The surface this binder covers is made mostly of β-strands, with hydrophobic side chains along them and polar, often acidic loops nearby. It belongs to an MBL fold metallo-hydrolase from Bacteroidales, and the sequence here may be just one domain of that protein. The binder, a 65-residue minibinder, meets it with strands of its own.

Target sequence: MEISDESSLAINDTLIECFDVCSKNVVQTGFRMTFGCGEKLVCLGDESLTEDNLRKIQGCDTLICGAFCRYEDKDTYKPYEKHHHTVRDVAILAEKAKVKNLVLVHSEDDNLEKRQGLYKTEASKYYSGNVFIPVDGERLAF

Starting binder: SHKHKYKRPLEIDSVKIKDDLLTIDITEISIDEDNIQQTYDITVEYNKKGKKIAIIINQKRVKLN

Modelled complex:
């Protein structure tokens, strides 16, 4: 079953809403799940949380979005040249939006073994919620 | 300026309800300006009583010709 931008679907007590992420790099569809209890999960795909899409995630408890590298490593990876954003950029906005659980995807490949510690350390300077950097197949429970 | 943009809707691959657990599998595909296809498979598990959310994410990247 396909859902397009501005569409919604209800499955039991769970509402799924699709929206345009407003990516400057690729066109991507995000989604918001509102569960029967009222909790909300938002996925921006590999797009980062930015001022342009901040309103799309209002009220979410869990956010899945991109963070390509640490701000500390921006001169190595040059994320902004490809419209990517850093862990710091995302963390600042996630704190402003009071996101409880931040799940970061679309990261650089060079720091696989240390990525969780490095990203969590940078994020913790700006964001008080939980930060996760999952590997493929990892089951994250909150 | 961008080389190209590609839009693809989200696909809900399966919905499973067992006891109080709802499992929804979602796939999204995108192609970036370097012609790399990214596939995100997202599984969301939720207890209808609102106690837990579990997610599983699998990413696959393929360079297109």
């Amino acid at each position: 079953m396909e859902i397009s931008d501005e569409s919604s679907l209800a499955i039991n007590d769970t509402l799924i809403e699709c929206f345009d992420v407003c990516s400057k790099n690729v066109v991507q569809t995000g989604f918001r799940m509102t569960f029967g209890c009222g909790e909300k999960l938002v996925c921006l795909g590999d797009e980062s949380l930015t001022e342009d899409n901040l309103r799309k995630i209002q009220g979410c408890d869990t956010l899945i979005c991109g963070a390509f590298c640490r701000y500390e490593d921006k001169d190595t990876y040059k994320p902004y040249e490809k419209h990517h954003h850093t862990v710091r950029d995302v963390a600042i906005l996630a704190e402003k939006a009071k996101v409880k659980n931040l799940v970061l995807v679309h990261s650089e490949d060079d720091n696989l073994e240390k990525r969780q510690g490095l990203y969590k350390t940078e994020a913790s300077k700006y964001y008080s919620g939980n930060v996760f950097i999952p590997v493929d197949g990892e089951r994250l429970a909150f | 300026s961008h080389k190209h943009k590609y839009k693809r809707p989200l696909e809900i691959d399966s919905v499973k309800i067992k006891d109080d657990l709802l499992t929804i599998d979602i796939t999204e595909i995108s192609i970036d300006e370097d012609n790399i296809q990214q596939t995100y498979d997202i599984t969301v598990e939720y207890n209808k009583k609102g106690k837990k959310i579990a997610i599983i994410i699998n990413q696959k990247r393929v360079k297109l010709n």

Each mutant is made from the template, meaning the best design so far. Every structure and binding outcome here is a computer prediction rather than a measurement.

## Mutant 1: I53V

Problem: Should I53V, in the binder's fifth strand, be considered a gain-of-binding variant?

Solution: No, it is predicted to be neutral. Isoleucine and valine make the same backbone hydrogen bond with target Phe142, a contact that does not need the extra carbon. The starting design remains the template.

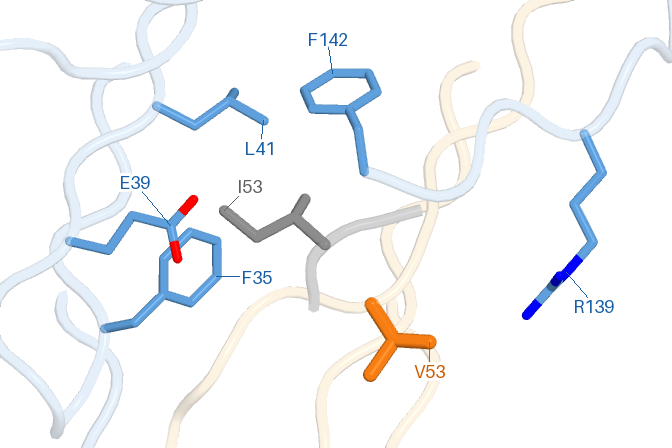
I53V near target Phe35 and Phe142, with the old side chain in gray, the new one in orange and target residues in blue. Dashes in these pictures mark polar contacts in a single prediction; some don't hold up in repeat predictions, and the text doesn't count them.

## Mutant 2: I12V

Problem: Would ordering I12V, in strand 2, give me a better binder than I have now?

Solution: No, expect an equivalent one. The backbone hydrogen bond with target Met1 survives, while the side chain trades target Ile3 for Leu9. One hydrophobic partner seems as good as the other, and the template keeps Ile12.

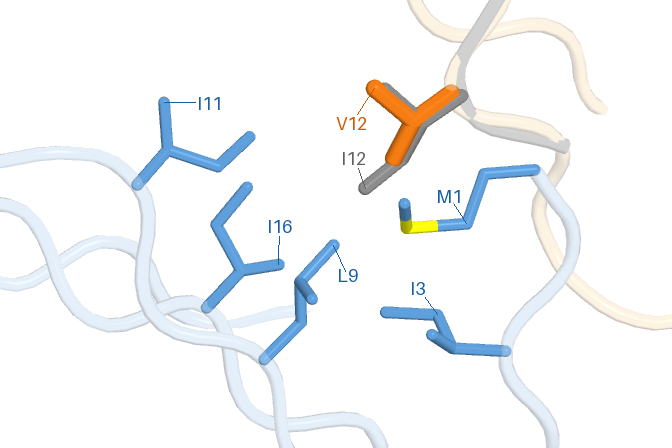
I12V beside target Met1, Ile3 and Leu9.

## Mutant 3: I17S and I55K

Problem: Is the interaction likely to be reinforced by I17S in strand 2 and I55K in strand 5?

Solution: No, it is predicted to stay as it is. Ser17 hydrogen-bonds to target Asn12, which isoleucine only brushes. Lys55 rests against target Arg139, giving up Ile55's packing with target Ile64, Val103, Leu140 and Phe142 and its backbone bond to Leu140. The binder shifts, and its Lys7 gains a salt bridge to target Asp46, so new contacts may offset the losses. Neither replacement is kept.

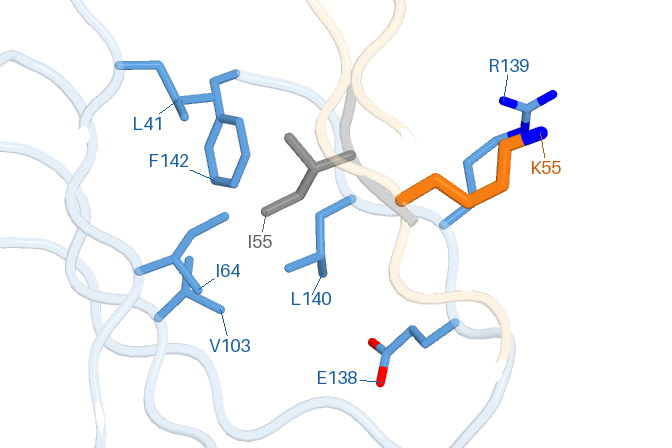
I55K with target Ile64, Val103, Arg139, Leu140 and Phe142.

## Mutant 4: L10Y and Q59A

Problem: Do L10Y in strand 2 and Q59A in strand 5 make this binder stickier?

Solution: No, it is modelled as about equally sticky, though it sits differently on the target. Leu10's backbone bond to target Ile3 and packing with Cys18, Thr29 and Phe31 give way to a tyrosine that touches target Gly45 and hydrogen-bonds to the Thr29 backbone. Ala59 meets target Pro134 and exchanges a backbone bond to Asp136 for bonds to Gly137 and Glu138. The template is unchanged.

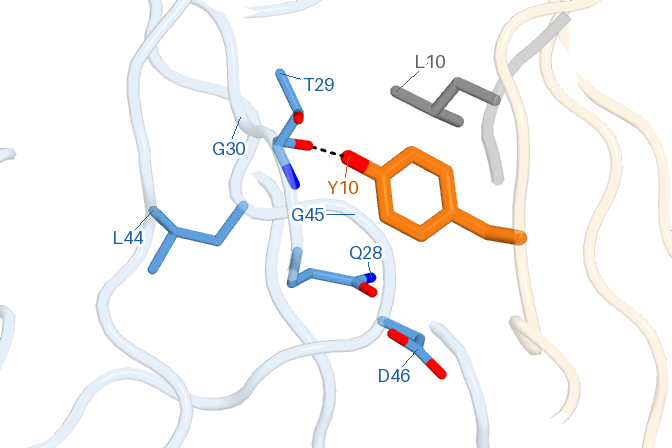
L10Y near target Thr29 and Gly45, with the old binder overlaid on the new pose.

## Mutant 5: R8H and N58H

Problem: How would you characterise the impact of R8H, in a loop, and N58H, in strand 5, on the bound state?

Solution: Its computed stability is essentially unaltered. Arg8 has no lasting partner, whereas His8 bonds through its backbone to target Thr29. His58 lies against target Asp136 and Gly137, hydrogen-bonding to the former where asparagine bonds to the latter's backbone. Binder Ile56 loses target Glu138, and neither histidine is adopted.

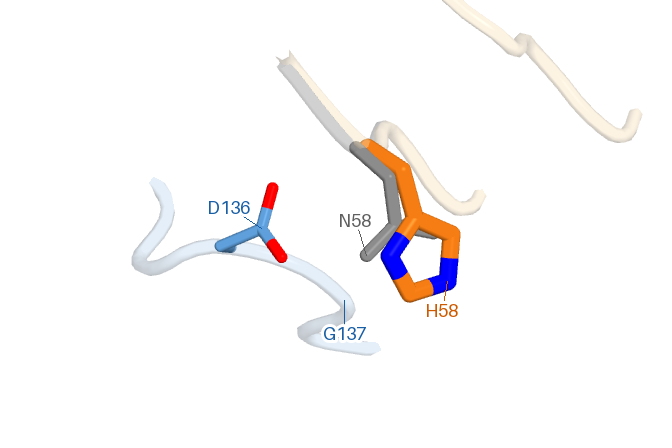
N58H next to target Asp136 and Gly137.

## Mutant 6: N58H and Q59E

Problem: What does pairing N58H with its neighbour Q59E do to binding?

Solution: Nothing notable; predicted binding holds steady. His58 again bonds to target Asp136. Glu59 keeps its backbone bond to that residue and adds a hydrogen bond to the backbone of target His106. Such bonds may do little more than replace bonds to water. The template stands.

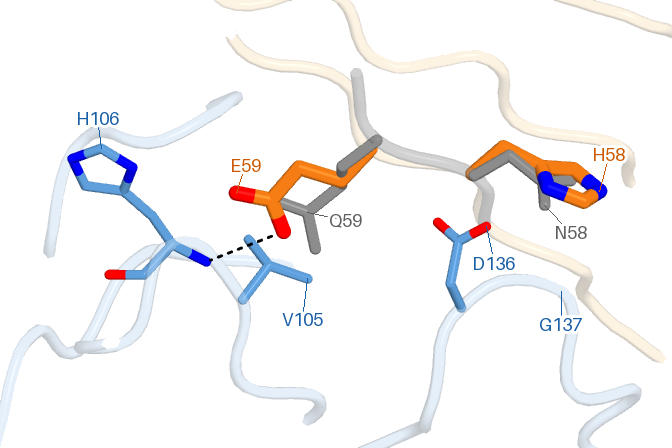
Q59E and N58H with target His106, Asp136 and Gly137.

## Mutant 7: R8S and E28L

Problem: Should the combination of R8S in the loop and E28L in strand 3 count as a gain-of-binding variant?

Solution: Yes, it is predicted to gain binding. Unlike the unengaged arginine, Ser8 contacts target Gln28 and makes a backbone bond to Thr29. Binder Glu28 only grazes the target, but Leu28 settles against target Phe31, whose nonpolar ring plausibly suits leucine better than a carboxylate. Neither replacement is tested alone, so the credit belongs to the pair. Both enter the template.

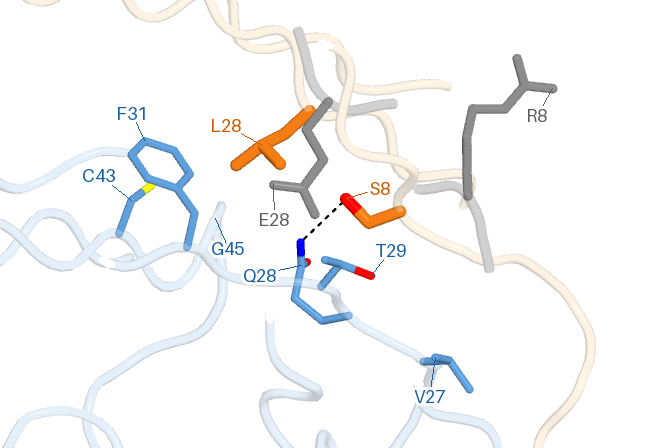
E28L and R8S with target Gln28, Thr29 and Phe31.

## Mutant 8: I57V

Problem: Would I get a better binder by ordering I57V, in strand 5?

Solution: No, the prediction is an equivalent binder. Ile57 touches target Ile64 and Val105 and shares a backbone bond with Gly137; valine meets target Pro134 instead. Binder Gln59 gains a bond to the target's His106 backbone, perhaps compensating. Ile57 stays.

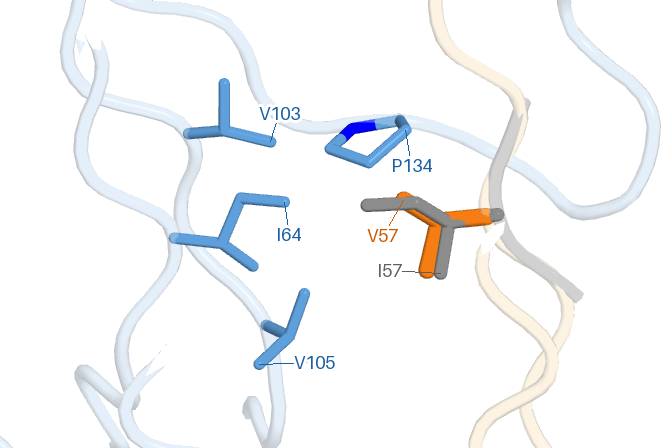
I57V among target Ile64, Val105 and Pro134.

## Mutant 9: K18E

Problem: Is K18E, a charge reversal in strand 2, likely to reinforce the interaction?

Solution: No, the modelled interaction is about as strong as before. Neither side chain holds a contact with the target, which probably explains the indifference to charge. Binder Ile24 loses touch with target Ile16, and the template keeps Lys18.

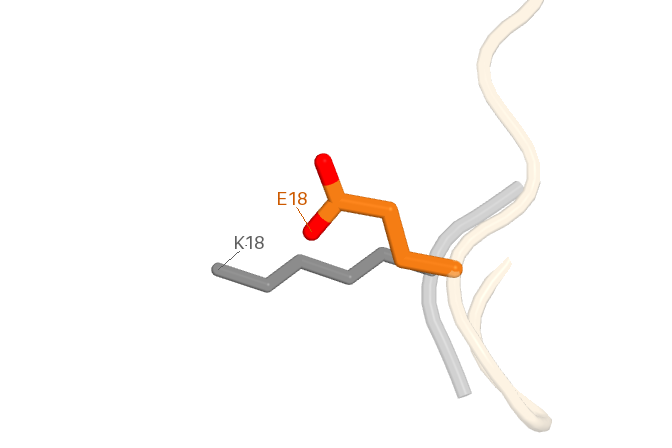
K18E, with no target residue near enough to draw.

## Mutant 10: K49L

Problem: Does the loop replacement K49L make the binder stickier?

Solution: No, it is expected to be about equally sticky. Lysine and leucine both merely skim target Cys37, so the added hydrophobicity seems to have little to work with. Lys49 is retained.

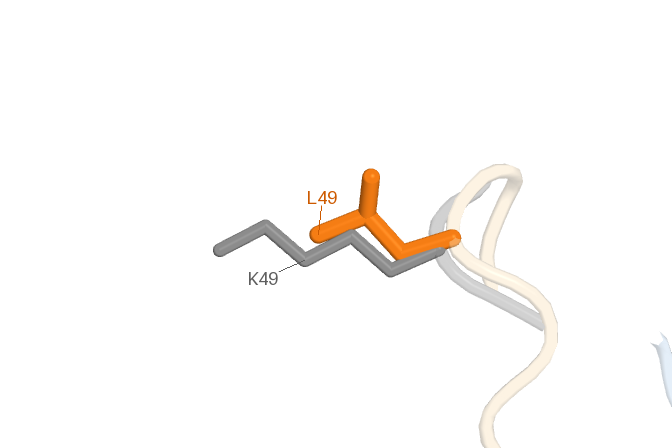
K49L, with no target residue within drawing range.

## Mutant 11: Y40N

Problem: How does Y40N, in strand 4, affect the bound state?

Solution: The bound state is predicted to be stabilised. Tyr40 leans on target Asp46 and Val105, whereas Asn40 hydrogen-bonds to Asp46. Binder Gln38 now also contacts Asp46, and binder Gln59 reaches Val105. A small amide may suit the carboxylate better than a bulky ring while leaving room for its neighbours. Y40N joins R8S and E28L in the template.

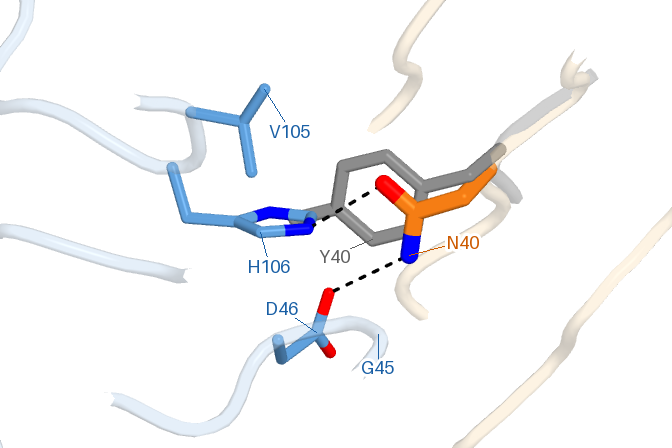
Y40N beside target Asp46, Val105 and His106.

## Mutant 12: I55D

Problem: What does I55D, in strand 5, do to binding?

Solution: It greatly weakens predicted binding. Asp55 leaves the hydrophobic cluster of target Ile64, Val103, Leu140 and Phe142 for Gly137 and Arg139. Lost packing is unlikely to be the whole story, since lysine abandons the same cluster in mutant 3 without a net penalty, albeit alongside I17S and on an earlier template. A short, negative side chain may be especially costly between this cluster and target Glu138. Ile55 stays.

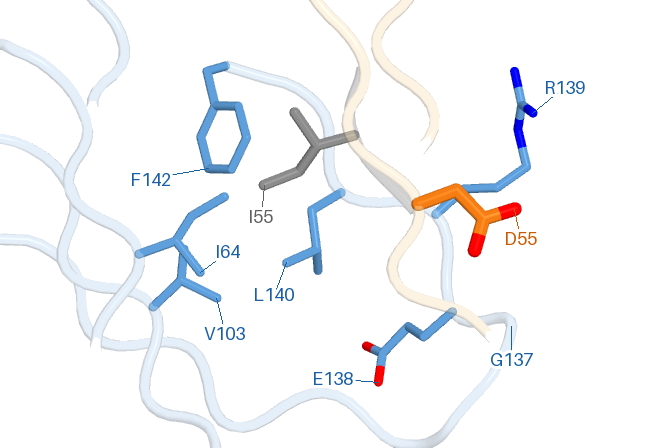
I55D with target Ile64, Val103, Gly137, Glu138 and Arg139.

## Mutant 13: K52R

Problem: Is K52R, in the loop before strand 5, a gain-of-binding variant?

Solution: No, its computed effect is neutral. Arginine reproduces lysine's salt bridge to target Glu39, its packing with Phe35 and Phe142, and its bond to the Phe142 backbone. Either long, positive side chain appears to serve, and the template keeps lysine.

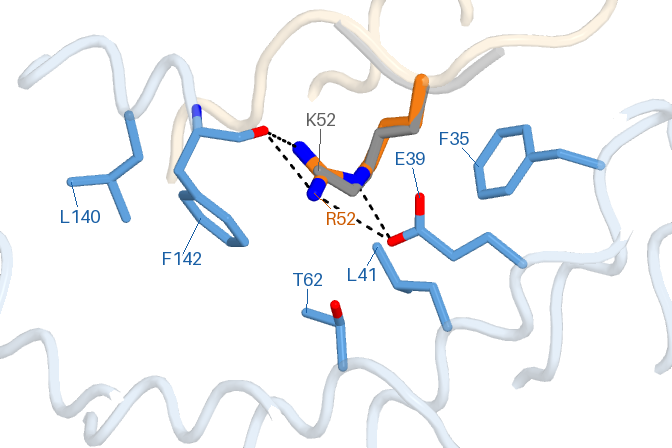
K52R against target Phe35, Glu39 and Phe142.

## Mutant 14: V44I and K52S

Problem: Would ordering V44I, in strand 4, together with K52S give me a better binder?

Solution: No, it is modelled as equivalent. Ile44 adds target Phe31 to valine's contacts with Met33 and Phe35. Ser52 forfeits lysine's salt bridge and packing, and scarcely reaches target Phe142. A gain may cancel a loss, or neither may matter much. Neither replacement goes forward.

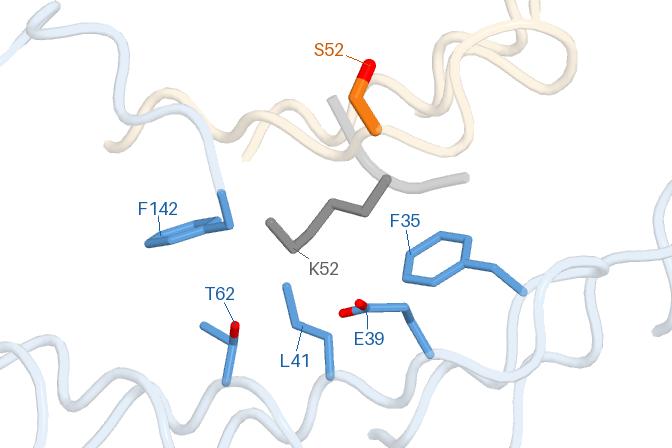
K52S with target Phe35, Glu39 and Phe142.

## Mutant 15: Q59L

Problem: Is the interaction likely to be reinforced by Q59L, in strand 5?

Solution: No, its predicted strength is left much as it is. Leucine keeps the backbone bond to target Asp136 but drops glutamine's contacts with Val105 and His106. Those seem dispensable, although new packing elsewhere, such as binder Leu22 against target Ile11, may help. The template is unchanged.

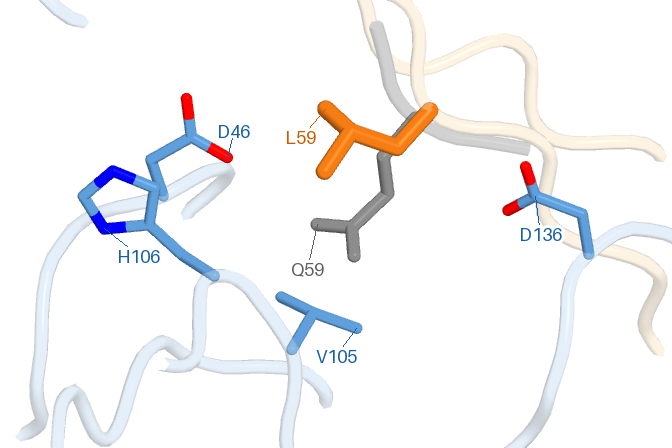
Q59L near target Val105, His106 and Asp136.

## Mutant 16: R61I

Problem: Does R61I, further along strand 5, make the binder stickier?

Solution: No, computed stickiness is about the same. Arg61 only brushes target His106, Ser107 and Asp109, and isoleucine finds no consistent partner, so there is apparently little to lose. Arg61 remains.

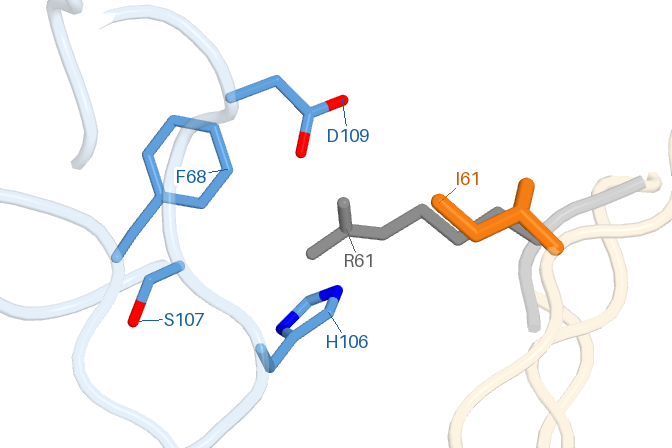
R61I near target His106, Ser107 and Asp109.

## Mutant 17: I53M and R61W

Problem: What is the impact of I53M and R61W, both in strand 5, on the bound state?

Solution: Its stability is predicted to be about unaltered. Met53 keeps the backbone bond to target Phe142 and adds packing with Phe35, Leu41, Thr62 and Phe142. Trp61 rests on target His106, which arginine only grazes. Losses elsewhere, including binder Lys7's salt bridge to target Asp5, may offset the added packing. The template stands.

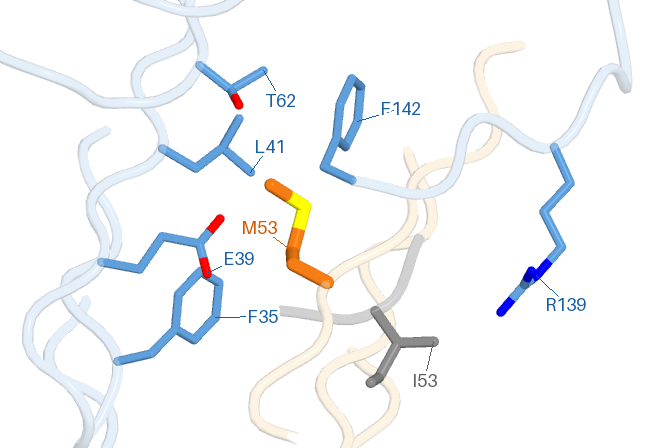
I53M among target Phe35, Leu41, Thr62 and Phe142.

## Mutant 18: I12H and I53V

Problem: What do I12H in strand 2 and I53V in strand 5 do to binding?

Solution: They sharply weaken modelled binding. His12 touches target Leu9, losing isoleucine's packing with Met1 and Ile3 and its backbone bond to Met1. Val53 keeps its bond to target Phe142. Since I53V alone is neutral on the starting design, histidine is the likelier cause. Val12 also moves to Leu9 but preserves the backbone bond, suggesting that a polar ring disturbs strand pairing where a small aliphatic group does not. Both replacements are dropped.

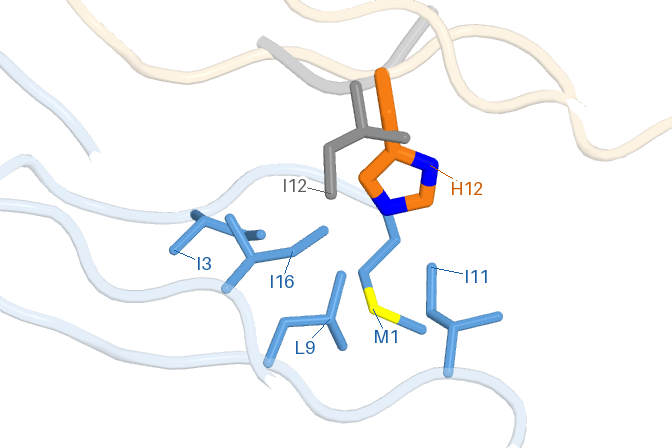
I12H beside target Met1, Ile3 and Leu9.

## Mutant 19: P9S and Q59E

Problem: Should P9S, in a loop, combined with Q59E be considered a gain-of-binding variant?

Solution: No, the prediction is neutral. Proline's packing against target Glu2 fades to a glancing touch with serine, while Glu59 retains glutamine's contacts with target Val105, His106 and Asp136. Neither replacement is adopted.

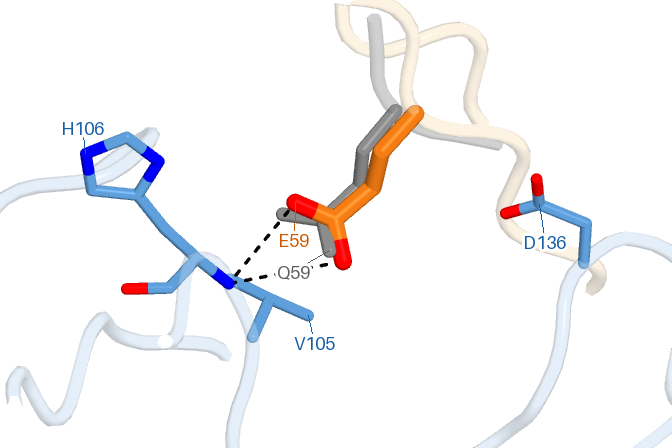
Q59E with target Val105, His106 and Asp136.

## What this target wants

The best design carries R8S, E28L and Y40N. It is predicted to bind far better than the starting design, with a confidently modelled interface.

Final binder: SHKHKYKSPLEIDSVKIKDDLLTIDITLISIDEDNIQQTNDITVEYNKKGKKIAIIINQKRVKLN

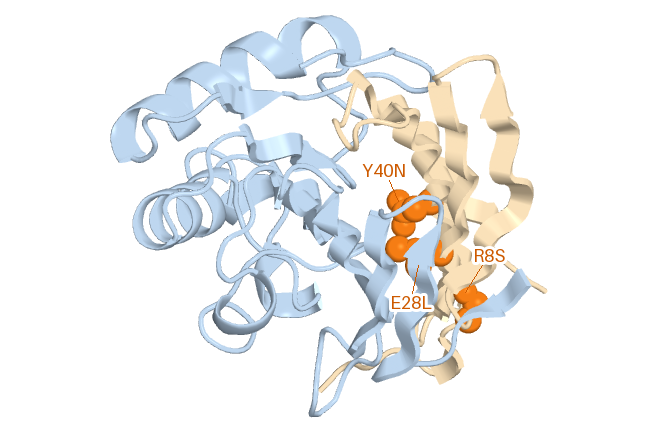
The whole final complex, with the target in pale blue, the binder in pale orange and side chains that differ from the start as orange spheres.

The predictions favor a binder that pairs its backbone with both ends of the target chain and covers the surface between with hydrophobic side chains. Binder Leu10 and Ile12 pair with target Ile3 and Met1, while binder Ile53, Ile55 and Ile57 pair with target Phe142, Leu140 and Gly137. Binder Ile26, Leu28, Ile42, Val44 and Tyr46 cover the strip formed by target Phe31, Met33 and Phe35.

On the binder, they also favor leucine at 28 together with serine at 8, and a small hydrogen-bonding asparagine at 40, facing target Asp46. Salt bridges join binder Lys7, Glu45 and Lys52 to target Asp5, Arg139 and Glu39, though the first and last disappear in some neutral mutants.

The replacements to avoid, by these predictions, are aspartate at binder position 55 and probably histidine at 12. Isoleucine suits both sites, and valine also serves at 12. Those tried at binder positions 18, 49, 58, 59 and 61 leave predicted binding about level, and extra contacts alone do not guarantee a gain.